# A minibinder for molybdopterin-guanine dinucleotide biosynthesis protein A

Target, from Actibacterium pelagium: MGGRDKLLELIDGTPIIARQAKNALAVADNVLVTLPPDRPKRLKVLQHLRDKLNIIEVPGADQGMSASFRAVSQLDIPGPIMVLPCDMPELTKELLDTVWLTYEGNPNSIVRGAAEDGTPGHPVIFPQDLIERFATLTGDEGARAILKQNKDRIVKTPLPGEAALIDLDTPEAWDCWKASNRL

Starting binder: SPRLLDDPFARLPPEERREQRRLTREQVRLVQEGRPRNDPDRRRARRALRRFMRRVSRSPNFPPALRPLYR

Backbone model:
Amino acid sequence: MGGRDKLLELIDGTPIIARQAKNALAVADNVLVTLPPDRPKRLKVLQHLRDKLNIIEVPGADQGMSASFRAVSQLDIPGPIMVLPCDMPELTKELLDTVWLTYEGNPNSIVRGAAEDGTPGHPVIFPQDLIERFATLTGDEGARAILKQNKDRIVKTPLPGEAALIDLDTPEAWDCWKASNRL
Amino acid sequence: SPRLLDDPFARLPPEERREQRRLTREQVRLVQEGRPRNDPDRRRARRALRRFMRRVSRSPNFPPALRPLYR
């Protein structure tokens, strides 16, 4: 991307980070955005949503998920949390709703989006007791240790196509995605 | 990569959604100020959000299956 921030790339005129924040706001009453510090362009594209978001600056958030997860555990928010990477353009409102409905039927489970063949993906909903475990996460593994240790609590929500898997974290992924004319 | 982390529930009336955001924002503010978890203001903010969620979980529009999560 030539040094450009991939989360500012546009889909139908909207930066992907703002687009995905809007999708989250359509299905959740309380949306937290973790960002590494010193990202004024990301803050600028989110400013029109500022009253509806809780933006948390987290040192190290761009080096893996563990720092963001530890920061969220410090907030002591009651209830489950859905984790949604900002670079997954096909996780739209309707698909996020589908994953939430699975959680409502399985409130003690980890619930995650998956491909129809069972390949696990995103979003991932963690019940409250596992969010408290986020404080123990280290390194760049993110929540993989918790998912591995709790396989018997995982319920998958099949999502169409590659929606649960596609992330746009490289120029090639962006080019491929745009060529396929996906939403 | 930055992450969106959200509470599973876009079903509260607008006034209650604003109050939940306000209570959550107070916790975020205190954490970002470097206050330790046992700080009196942090404990008060945590109790306020917990009390709020208990109250809204008993409303008729709240999913019954999720109500026990907020005892």

The binder's first helix lies against target N30, N54 and L75, its second against D76 and P78, and its third against G79, Y103 and E104. Its N-terminal strand and following loop pass target P85, D29 and W100.

All structures here are computer-generated, and all binding effects are predicted from them, not measured. Each variant edits the incumbent, the best binder so far, and is compared with it.

## The N-terminal strand and its loop

The opening variant changes L to Q at position 5, R to F at 21 and L to M at 49. Taken together, these appear to disfavor binding. Polar Q5 loses leucine's light contact with target V31, I81 and M82. F21 gains packing but cannot keep arginine's hydrogen bond to the target's D51 backbone.

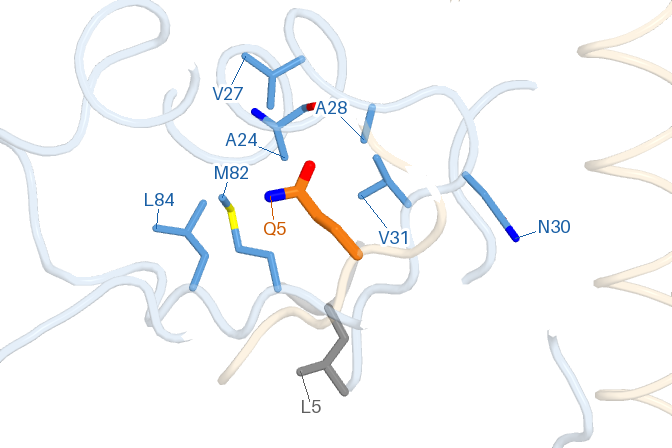
L to Q at position 5 near target V31 and M82, with the old side chain gray, the new one orange and the target blue. The close-ups each come from a single predicted structure, whose polar contacts are dashed; a bond that most other predictions lack is treated as absent in the text.

Next come D to F at position 7, R to F at 42 and L to I at 69. The model says they strengthen the interface, making this the incumbent. Loop residue F7 keeps its backbone hydrogen bond to target N30 and adds hydrophobic packing on L32, I77 and I81. That may outweigh binder position 42's lost salt bridge to target D76, though no edit is isolated.

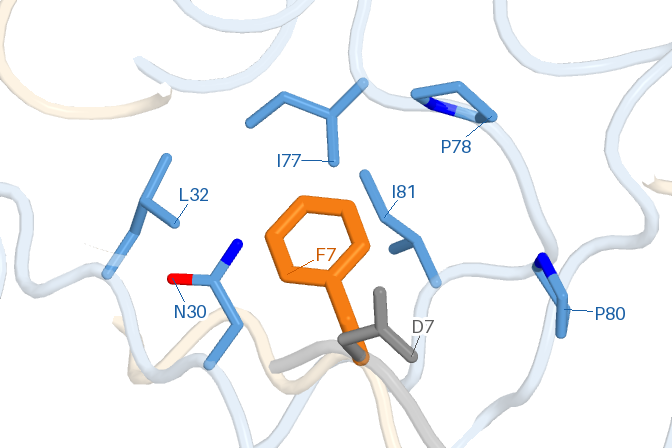
D to F at position 7, with target N30, L32, I77 and I81.

After P to D at position 8, R to H at 25 and R to F at 46, predicted affinity is about the same, so the incumbent stays. D8 only grazes target W100, where proline packed, but H25 still hydrogen-bonds to target N54 and F46 still rests on D76.

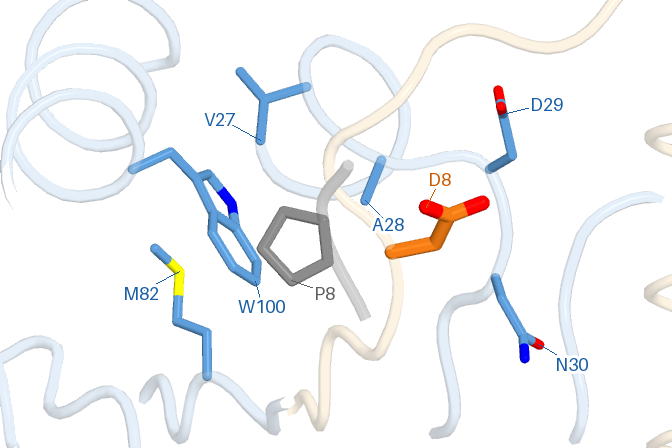
P to D at position 8, with target D29 and W100.

With L to M at position 5, R to Y at 25 and L to K at 66, the modelled interface is plausibly less stable. M5 keeps its backbone bond to target L32 but stops packing on V72, I81 and V83, and Y25 loses arginine's hydrogen bonds. K66's new salt bridge to target E104 apparently cannot compensate.

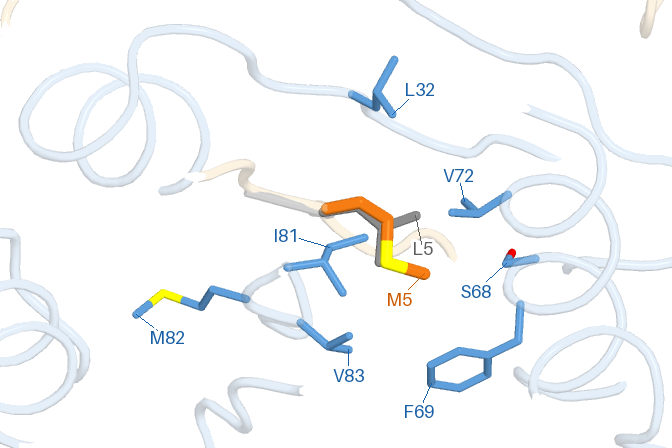
L to M at position 5, with target V72, I81 and V83.

## The helices and the strand

Changing Q to M at position 32, R to W at 46 and Y to N at 70 appears to disfavor predicted binding strongly. M32 trades a hydrogen bond to the target's E57 backbone for packing, and W46 stays on D76. The smaller N70 leaves target P78 and G79, a possible cause of the drop.

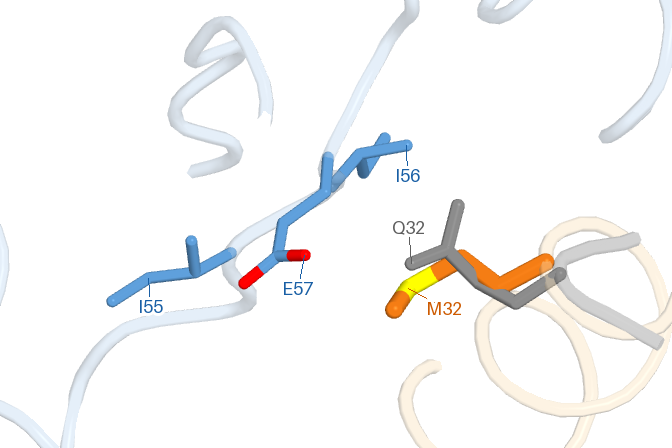
Q to M at position 32, with target I56 and E57.

The model says R to V at position 3, Q to H at 20 and R to S at 37 leave the interface about as strong. V3 preserves backbone pairing with target T34, and H20 still packs on N30. S37 loses hydrogen bonds to target S73 and Q74, which therefore seem dispensable.

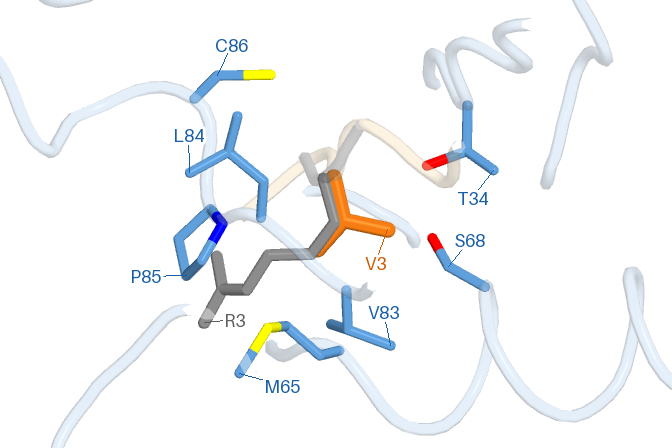
R to V at position 3, with target T34 and M65.

After P to D at position 63 and Y to V at 70, predicted affinity is far lower. The binder shifts, and V70 loses target P78 and G79. Since P63 hardly touched the target, losing tyrosine's broad ring is the likelier explanation, though proline may also shape its loop.

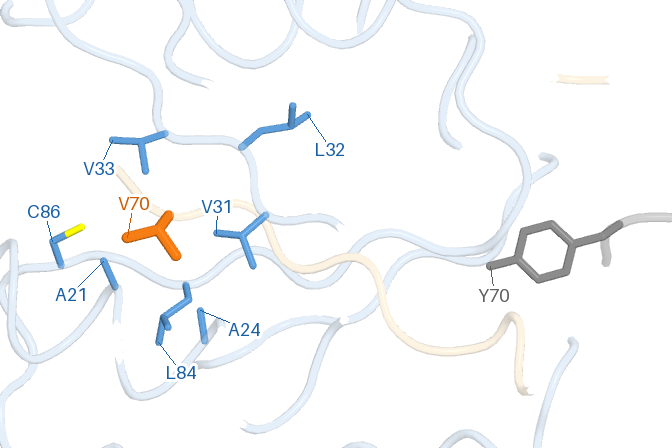
Y to V at position 70 near target L32, with the old binder overlaid on the new pose.

With L to V at position 4, P to K at 8 and F to A at 9, the modelled interface is plausibly as stable as before. V4 leaves target A21, V33 and L84 for M65 and S68. K8 hydrogen-bonds to the backbone of the target's I77–P80 loop, perhaps offsetting lost packing.

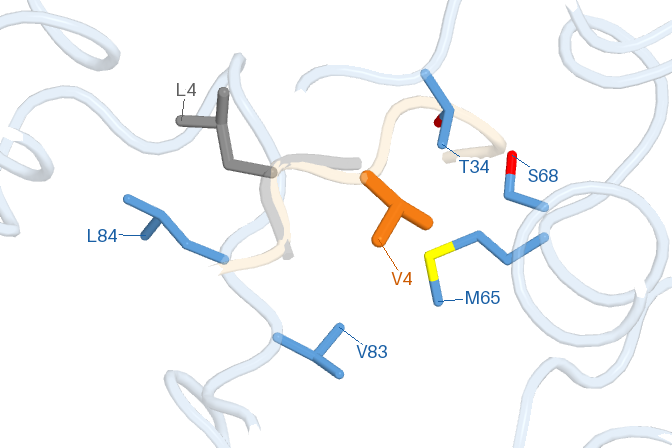
L to V at position 4 near target M65 and S68, with the old binder overlaid on the new pose.

Taken as a pair, R to V at position 3 and R to G at 11 appear binding-neutral in the model. V3 again pairs with target T34, while G11 replaces a side-chain hydrogen bond to target A26 with a backbone one to D29. Neither arginine seems essential.

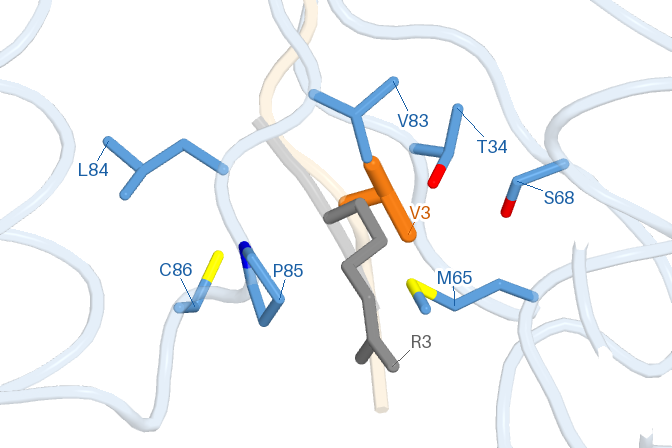
R to V at position 3, with target T34, M65 and V83.

The model says R to S at position 11, R to E at 25 and R to T at 46 leave binding roughly intact. E25 loses its hydrogen bonds to target L53 and N54, but binder R21 picks up the target's R50 and L53 backbone, possibly standing in.

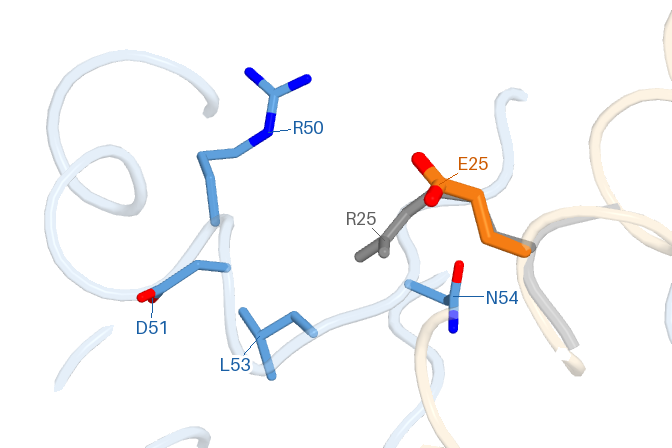
R to E at position 25, with target L53 and N54.

After L to I at position 4 and F to M at 9, predicted affinity is essentially unchanged. I4 pairs with target L32 instead of L84 and packs on V72 and I81, exchanging one hydrophobic patch for another. M9 moves from target W100 to V27.

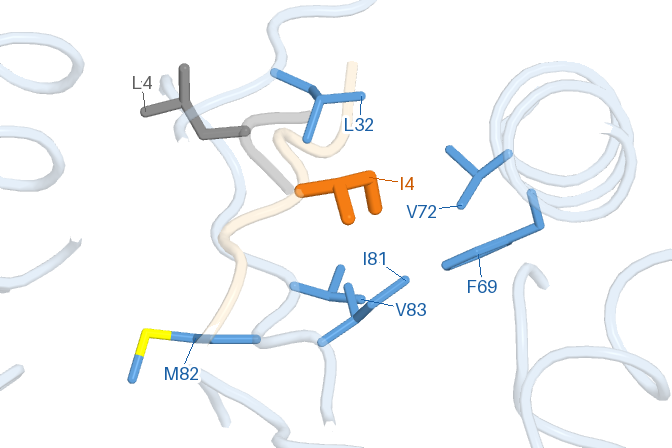
L to I at position 4 near target V72 and I81, with the old binder overlaid on the new pose.

With Q to R at position 27 and V to W at 28, the modelled interface is plausibly less stable. R27 gains a salt bridge to target D76, and W28 reaches V58 and A71. However, binder T24 stops packing on target N30 and I77, suggesting that the added bulk unseats the first helix.

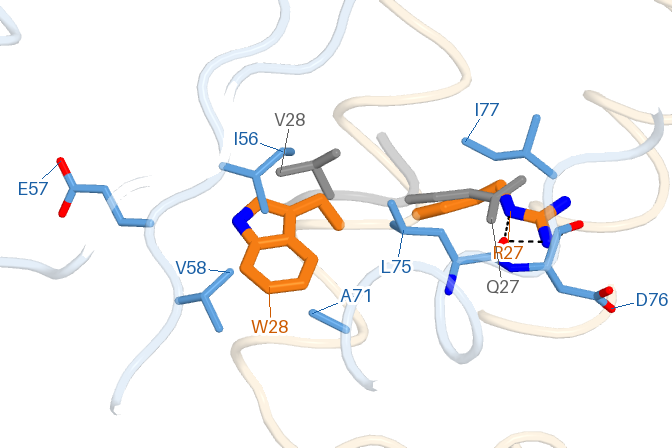
V to W at position 28 and Q to R at 27, with target V58, A71 and D76.

## The strand's hydrophobic contacts and the loop

Together, R to F at position 3, F to D at 7 and T to I at 24 appear binding-neutral in the model. F3 takes over the patch binder L4 held, around target A21 and L84. That may balance D7, which loses hydrophobic packing and sits near the like-charged target D29.

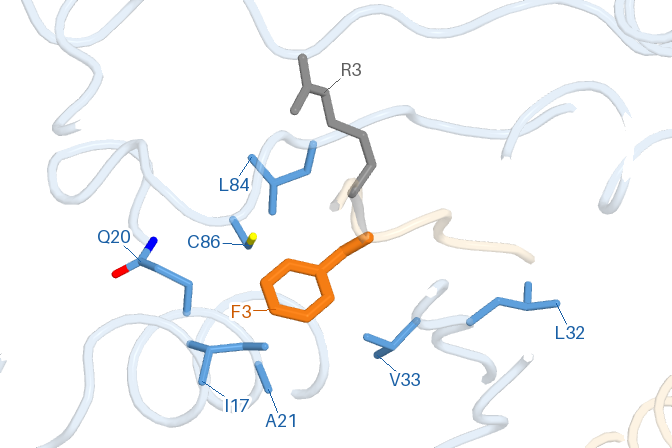
R to F at position 3, with target A21, V33 and L84.

The model says R to M at position 3 and Q to K at 27 change little. M3 also pairs with target L84, but binder L4 loses target A21, so packing seems merely redistributed. K27 still hydrogen-bonds to the target's D76 backbone.

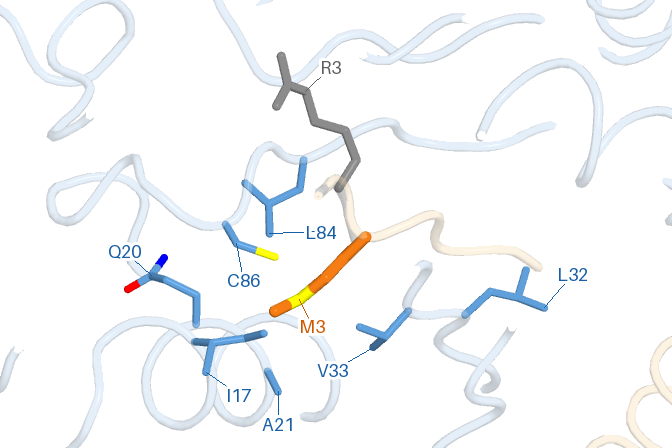
R to M at position 3, with target A21, L84 and C86.

After R to I at position 3 and L to F at 4, predicted affinity is higher, giving a new incumbent. The pose shifts: I3 pairs with target L84 and packs on V33 and C86, while F4 pairs with L32 and packs on F69, V72, I81 and V83. Neighboring strand side chains point opposite ways, so this pair plausibly fills both hydrophobic patches well. Binder F7 now lies against target P80, W100, Y103 and E104.

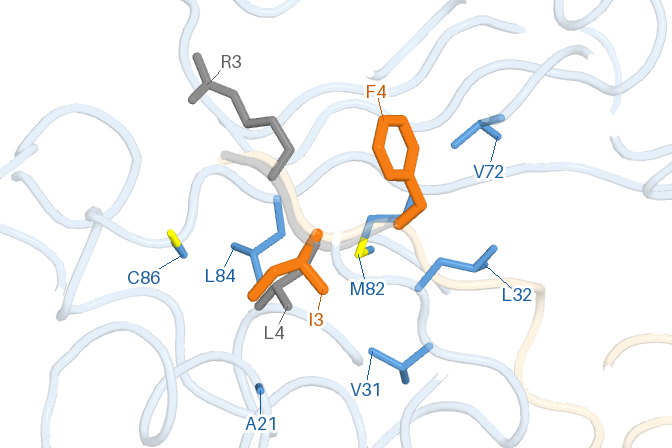
L to F at position 4 and R to I at 3, with target L32, V72 and L84.

With F to W at position 7 and R to H at 50, the modelled interface is plausibly much less stable. The larger W7 loses target P80 and E104, while H50 gives up a salt bridge to target D76. Either could be responsible.

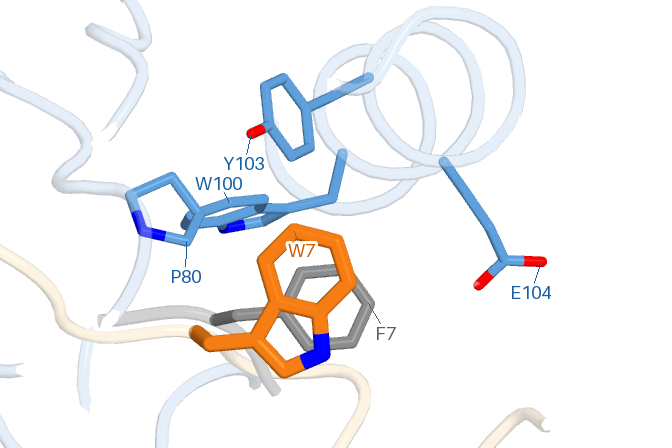
F to W at position 7, with target P80, W100, Y103 and E104.

## The whole interface

The best design carries I3, F4, F7, F42 and I69. It is predicted to bind far better than the start, with a confidently modelled interface.

Final binder: SPIFLDFPFARLPPEERREQRRLTREQVRLVQEGRPRNDPDFRRARRALRRFMRRVSRSPNFPPALRPIYR

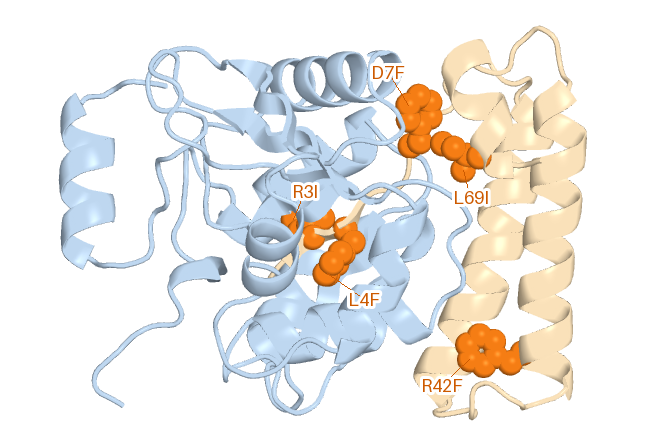
The final complex, with the target pale blue, the binder pale orange and side chains differing from the start as orange spheres.

The predictions favor a hydrophobic binder strand paired with target L32, M82 and L84: isoleucine at 3, phenylalanine at 4 and leucine at 5, followed by phenylalanine at 7 against target W100 and Y103. In the helices, they favor compact V28 against target I56 and L75, R50 paired with target D76, and aromatic Y70 over target P78 and G79. Binder positions 11 and 37 appear tolerant.

Although these edits never came alone, the predictions caution against replacing binder L5, shrinking Y70, adding bulk at 27 and 28, or combining W7 with H50.